User: The target is a Crinkler effector protein N-terminal domain-containing protein from Mucoromycota: MADLLLLFCLADGESLSKRFSVKIAPTATVDELKKVIKDGNTSTFAGIDAKDLTLWRVSIPTINANGQDEVLFDNITTKEELLPDDELSDVFDRKPPKKTVHIMVQIPVESRQDIAAS

The starting nanobody, numbered sequentially, is: DVQLVESGGGLVQPGGSLRLSCAASGRTISDDYMGWFRQAPGKAREFVVAIIGDDYTLDAVSLEGRFTISRDNAKNTVYLQINSLRPEDTAVYYCASQPGLPSVVGSDESQYKYWGQGTLVTVSS

The predicted pose of the binder on its target:
Amino acid sequence: MADLLLLFCLADGESLSKRFSVKIAPTATVDELKKVIKDGNTSTFAGIDAKDLTLWRVSIPTINANGQDEVLFDNITTKEELLPDDELSDVFDRKPPKKTVHIMVQIPVESRQDIAAS
Amino acid sequence: DVQLVESGGGLVQPGGSLRLSCAASGRTISDDYMGWFRQAPGKAREFVVAIIGDDYTLDAVSLEGRFTISRDNAKNTVYLQINSLRPEDTAVYYCASQPGLPSVVGSDESQYKYWGQGTLVTVSS
């Protein structure tokens, strides 16, 4: 019964070295996943309610060919927004690909500091 | 009552290899998130690598894959294999553990509940 889904997540604007994993029941919803992400990263998402996070299904390799640590959201060509009542087992394989970021986490645009100015 | 005890540190030459051990007691670590951090003299403690399941690891991209974590559940021990050692790898290496479900584990040291006291690795010619 301890069949848990293990997903690697990255907050938009963070380097690949800041990626984190989440263990969660495959029967959990995306809304429940947002709460787990917020609660495990309170400093990163301070002042942002879990419900206001946007999660994207992505497939970003973590293999570093040039020491490149930066992931640009606009350069991700295959991404799909996850809806709050989607069940994770319907979105992800039971054993997601290794060395891959599976979820990109976005905060509301008005909450993003200084990313637009660069 | 959980204890993590690192061992295997010492003086090594550049280009060499070293294996560190972290023996756990007070809980079985087979389902825990286990990680290694290091602190070089005068610097903040930084993330090295974590094992999150038998098949999954999280590693700092800047370390170029020279650091490999493994786990021996029968011995309740995790290992850190360090290859192609460089002088900048000189640091105190710490083992860390985060139990619990559901949990979030990454490169932030605040995400790990239990810590060892560290083992010193010195790389010099």

Where do they meet?

Model: The nanobody's CDR3 pairs with the target strand carrying F20, S21 and K23 and reaches the helix bearing V36 and G40. CDR2 covers target L6, F8 and R19, while CDR1 meets target K23. All structures and outcomes here are computed predictions, with no experimental confirmation.

User: What does L101D do? This CDR3 leucine rests against target L4 and K23.

Model: It gives a predicted gain and becomes the baseline. D101 forms a salt bridge with target K23, although binder Y56 loses its hydrogen bond to the target backbone. An acid probably suits the neighboring lysine better than leucine does.

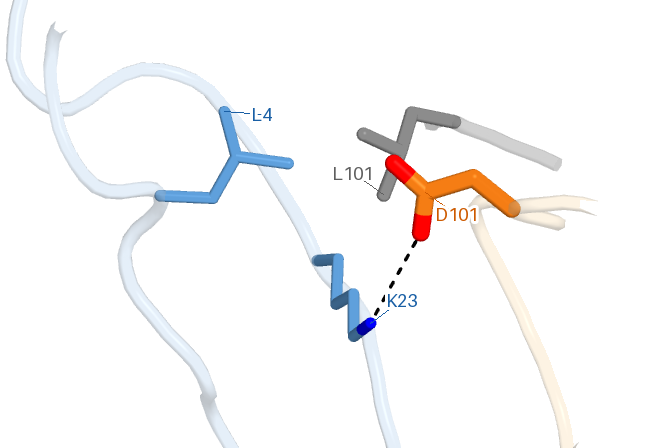
L101D beside target L4 and K23, with the old side chain gray, the new one orange and target residues blue. In every panel, a dashed line is a polar contact in that particular model; a bond that most other predictions lack is treated as absent in the text.

User: And L58E in CDR2, where leucine lies against target F8 and R19?

Model: The predicted loss is large, with no reliable binding pose. Despite the nearby arginine, burying a charge beside the aromatic ring may be too costly.

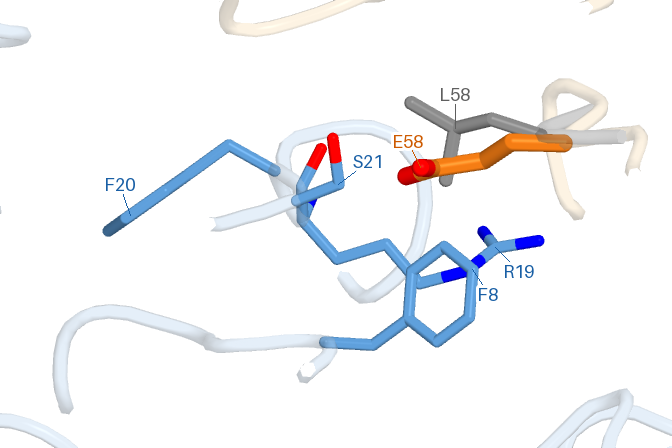
L58E overlaid on the baseline pose, with target F8, R19, F20 and S21.

User: What about Y33F, I52V and V104S together? Y33 hydrogen-bonds to target K23, I52 touches target F8, and V104 sits against target F20, V36 and G40.

Model: This mutant underperforms badly in silico and finds no convincing placement. A polar serine may suit the hydrophobic patch poorly, but the mutations' effects cannot be separated.

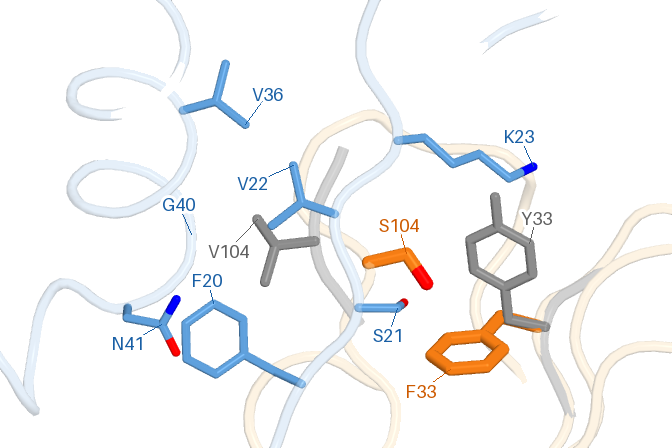
V104S and Y33F overlaid on the baseline pose, near target F20, K23 and V36.

User: G106 in CDR3 only grazes target R19 and F20. How does G106A fare?

Model: It is computed to be highly unfavorable, leaving the pose uncertain. The loop may need a backbone shape that glycine allows, or lack room for even a methyl group.

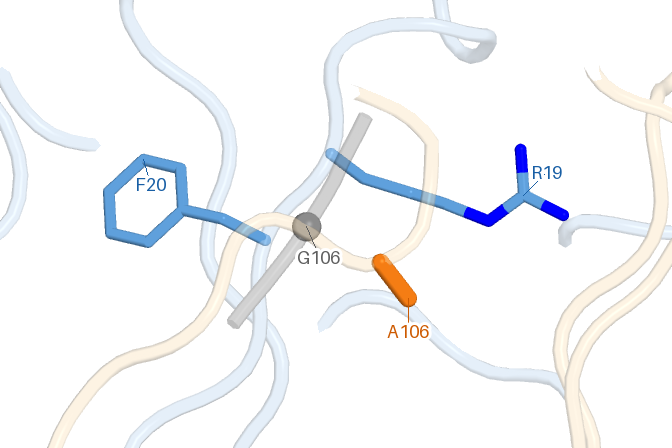
G106A beside target R19 and F20.

User: What happens with P102E? This CDR3 proline makes only glancing contact with target K23.

Model: A large predicted gain makes this the baseline. E102 also just brushes target K23, while binder G100 gains a backbone hydrogen bond to that lysine and D101 loses its salt bridge. Direct contacts explain little, though removing proline may let the loop settle, and negative charge may complement this basic surface.

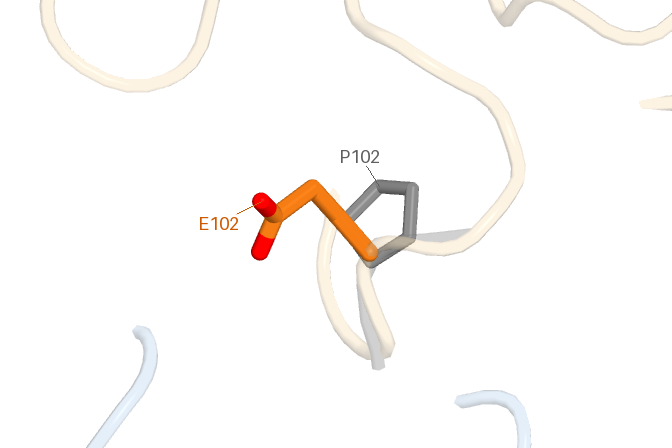
P102E, with no target residue close enough to draw.

User: Consider I52N, V105S and S107T. I52 now touches target L6, V105 pairs its backbone with target S21, and S107 hydrogen-bonds to the backbone of target S17.

Model: Together they bring a large predicted loss and no dependable pose. Making two hydrophobic positions polar could be responsible, though no mutation is isolated.

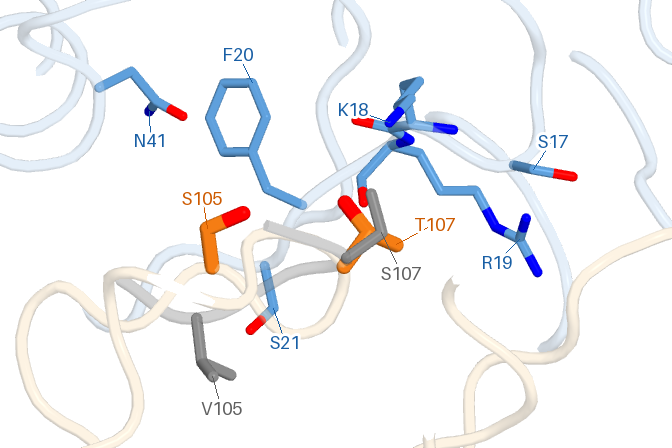
V105S and S107T overlaid on the baseline pose, along target S17 to S21.

User: How about Y56R, D59Y and G106N? Y56 lies against target L6, F8 and K98 and again hydrogen-bonds to the backbone of target P96. D59 has a salt bridge and a backbone hydrogen bond with target R19, and G106 skims target R19 and F20.

Model: The combination is computed to be very unfavorable, and its placement is unresolved. It removes an aromatic ring, an acid and the glycine already sensitive to alanine, so any could contribute.

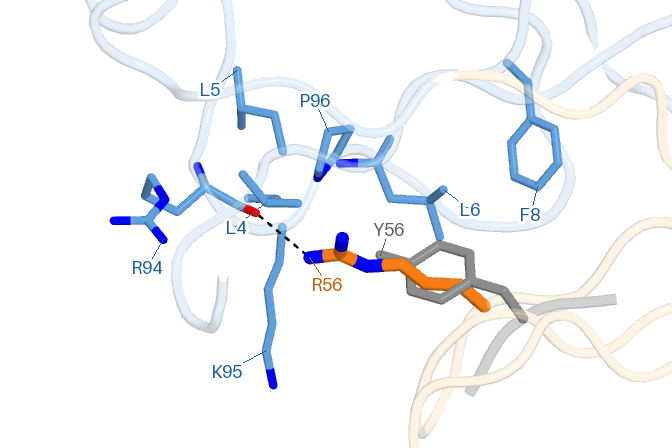
Y56R near target L6, F8, K95 and P96.

User: And I52V, V104S and V105F? The old residues meet target L6, the F20 and V36 patch, and S21, respectively.

Model: This mutant falls far below the baseline in silico, without a trustworthy pose. It shares I52V and V104S with an earlier unfavorable mutant, casting suspicion on that pair, although phenylalanine might also crowd the strand.

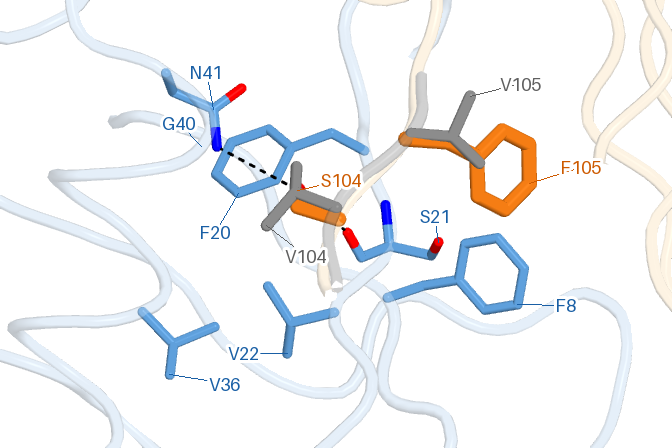
V104S and V105F near target F20, S21 and V36.

User: S103 in CDR3 makes a backbone-to-backbone hydrogen bond with target K23. What does S103V change?

Model: The result is a predicted loss. V103 keeps that bond and adds packing against the lysine, but binder V104 loses target F20 and V36, and binder Q111 loses its hydrogen bond to target N41. Adjacent valines may be hard to seat together.

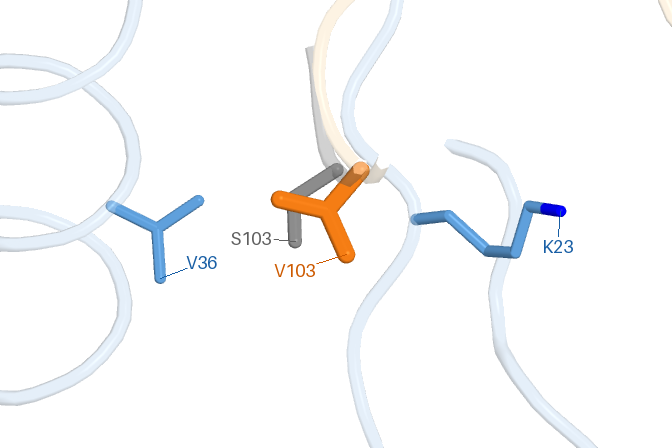
S103V with target K23 and V36.

User: What about G100R, where the glycine backbone hydrogen-bonds to target K23?

Model: It underperforms by a wide margin in silico. R100 loses the bond and hardly reaches the lysine, and a new salt bridge between binder D55 and target K98 does not compensate. Charge repulsion or reduced loop flexibility is a plausible cause.

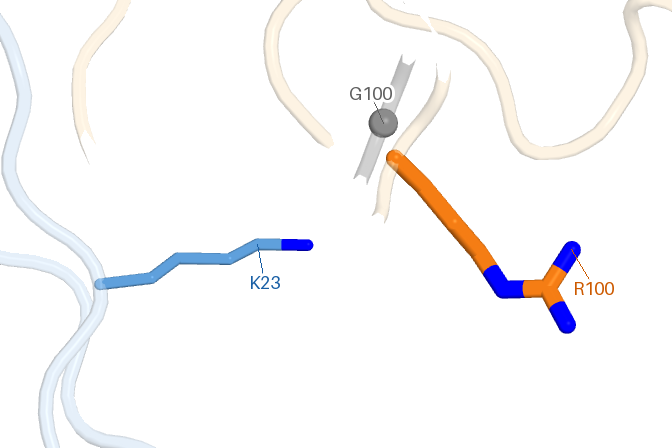
G100R beside target K23.

User: And V104P, replacing the valine against target F20, V36 and G40?

Model: The predicted loss is steep, and no clear pose emerges. Proline is nonpolar, but its ring may distort the backbone between binder residues 103 and 105, which pair with the target strand.

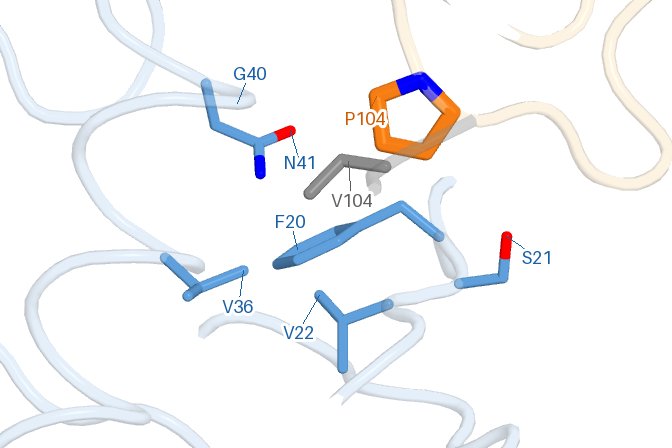
V104P near target F20, V36 and G40.

User: How does I52L compare? The CDR2 isoleucine touches target L6.

Model: It is computed to be unfavorable. L52 contacts target F8 instead of L6. Since both side chains are hydrophobic and equal in size, branching probably matters here.

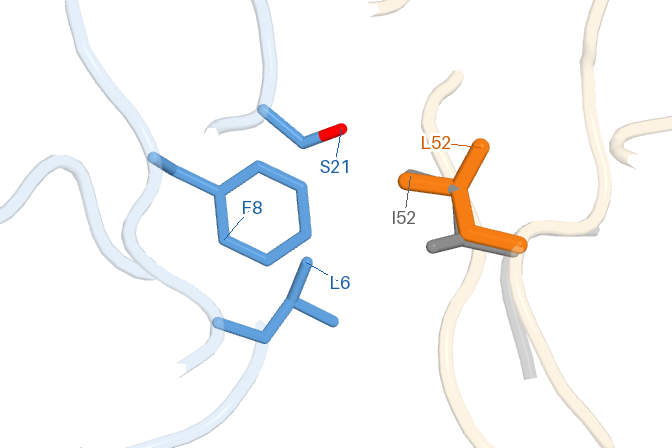
I52L with target L6, F8 and S21.

User: What does S107K do to the serine that hydrogen-bonds to the backbone of target S17?

Model: It produces a large predicted loss, with the binder's position left uncertain. Lysine removes the small hydroxyl and brings positive charge near target K18 and R19, either of which could hurt.

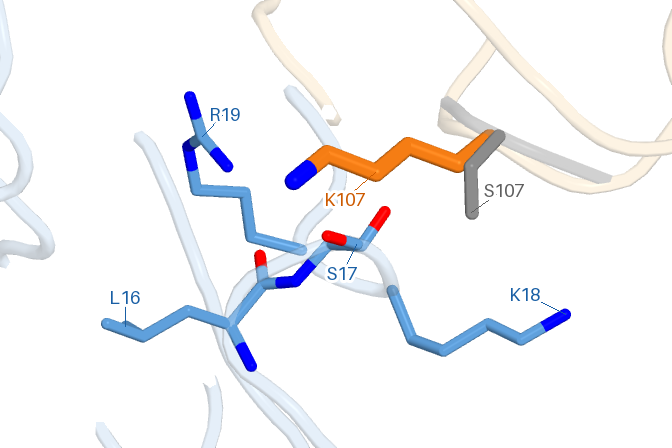
S107K overlaid on the baseline pose, beside target L16 to R19.

User: And D59V, at the CDR2 aspartate with a salt bridge and backbone hydrogen bond to target R19?

Model: This mutant strongly underperforms in silico. V59 holds no consistent target contact, and binder V61 and Q111 lose hydrogen bonds to target S17 and N41, although binder D55 pairs with target K98. The acid likely anchors this edge of the interface.

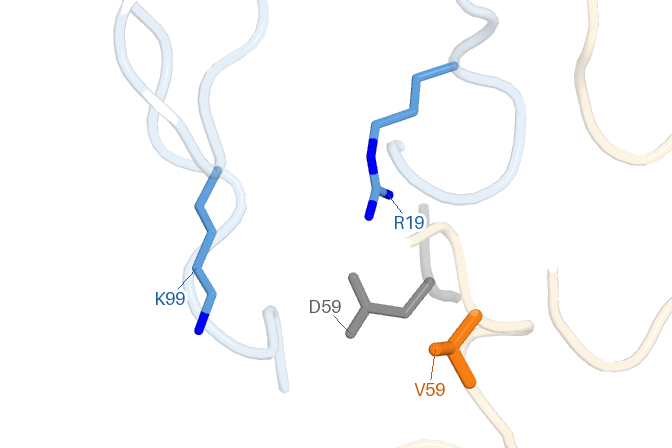
D59V with target R19 and K99.

User: What about Y56F, L58I and S103I? Y56 meets target L6, F8, K98 and the P96 backbone, L58 touches target F8 and R19, and S103 pairs with target K23.

Model: They are computed to be strongly unfavorable and yield no reliable pose. The missing tyrosine hydroxyl, altered branching at 58 or added bulk beside binder V104 could each matter.

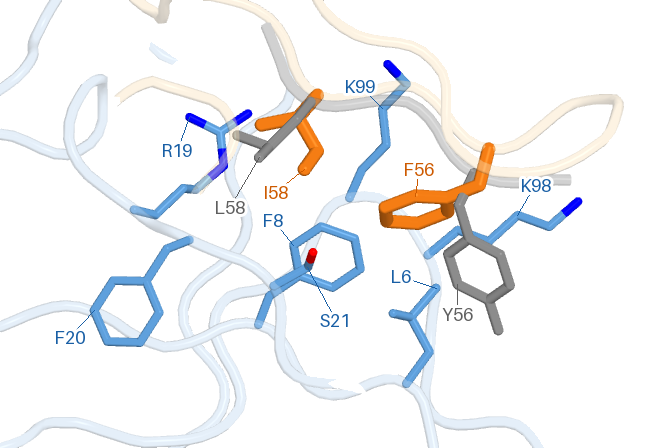
Y56F and L58I overlaid on the baseline pose, near target L6, F8, R19 and K98.

User: How do Y33F, S103V and V104A fare? Y33 packs against and hydrogen-bonds to target K23, S103 pairs with its backbone, and V104 contacts target F20, V36 and G40.

Model: This mutant outperforms in silico and becomes the baseline. F33 lies against target S21 and K23, V103 adds packing on K23 while keeping the backbone bond, and A104 still touches target F20 and V36. Binder D55 also gains a salt bridge with target K98. Because S103V alone is unfavorable, the smaller A104 may make room for it, but credit belongs to the combination.

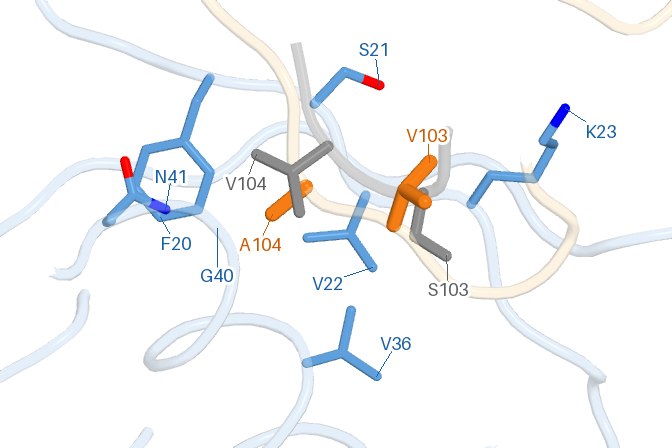
V104A and S103V near target F20, K23 and V36.

User: D101 now touches target L4. What happens with the reversal D101L?

Model: It brings a large predicted loss. L101 still touches target L4, while binder G100 loses its hydrogen bond to target K23 and binder E102 gains a backbone bond there. The baseline has no salt bridge at 101 to lose, so aspartate may help through overall charge or loop shape.

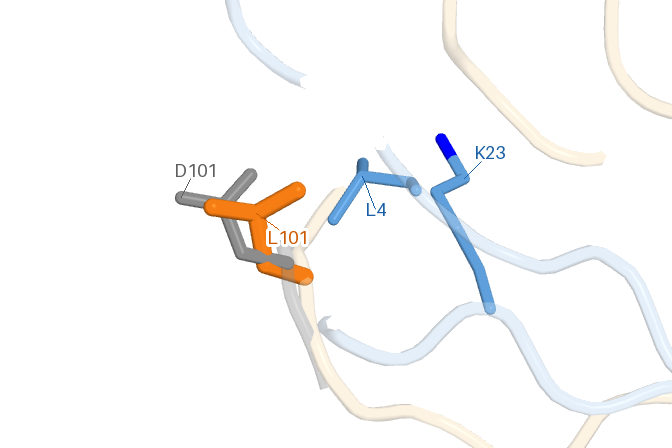
D101L beside target L4 and K23.

User: Which design comes out best overall?

Model: The one carrying Y33F, L101D, P102E, S103V and V104A. It far outperforms the start in silico, with moderate confidence in its predicted interface.

Its sequence is: DVQLVESGGGLVQPGGSLRLSCAASGRTISDDFMGWFRQAPGKAREFVVAIIGDDYTLDAVSLEGRFTISRDNAKNTVYLQINSLRPEDTAVYYCASQPGDEVAVGSDESQYKYWGQGTLVTVSS

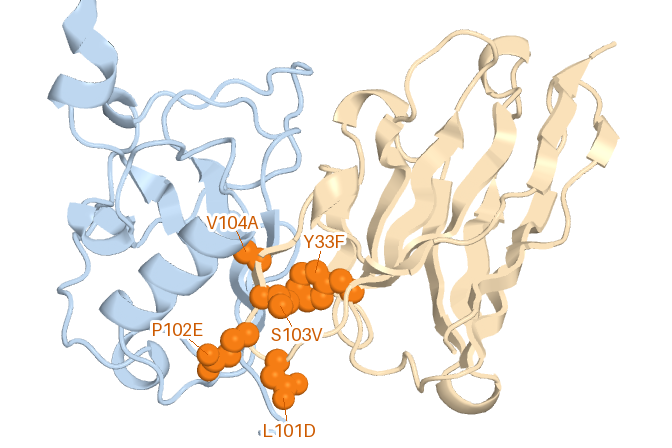
The final complex, with the target pale blue, the binder pale orange and side chains that differ from the start as orange spheres.

User: What does this target want from a binder?

Model: The predictions favor a CDR3 whose backbone at 103 and 105 pairs with target K23 and S21, with acids at 101 and 102 near that lysine and glycines at 100 and 106. Position 104 suits a small nonpolar side chain against target F20 and V36, and valine at 103 is favored only alongside A104 and F33.

In CDR2, they favor keeping I52, Y56 and L58 over the surface around target L6, F8 and R19. They also favor keeping D59, although its salt bridge with target R19 is absent from the final model.

They disfavor positive charge at binder positions 100 and 107, an acid at 58, proline at 104, and even small additions at 106.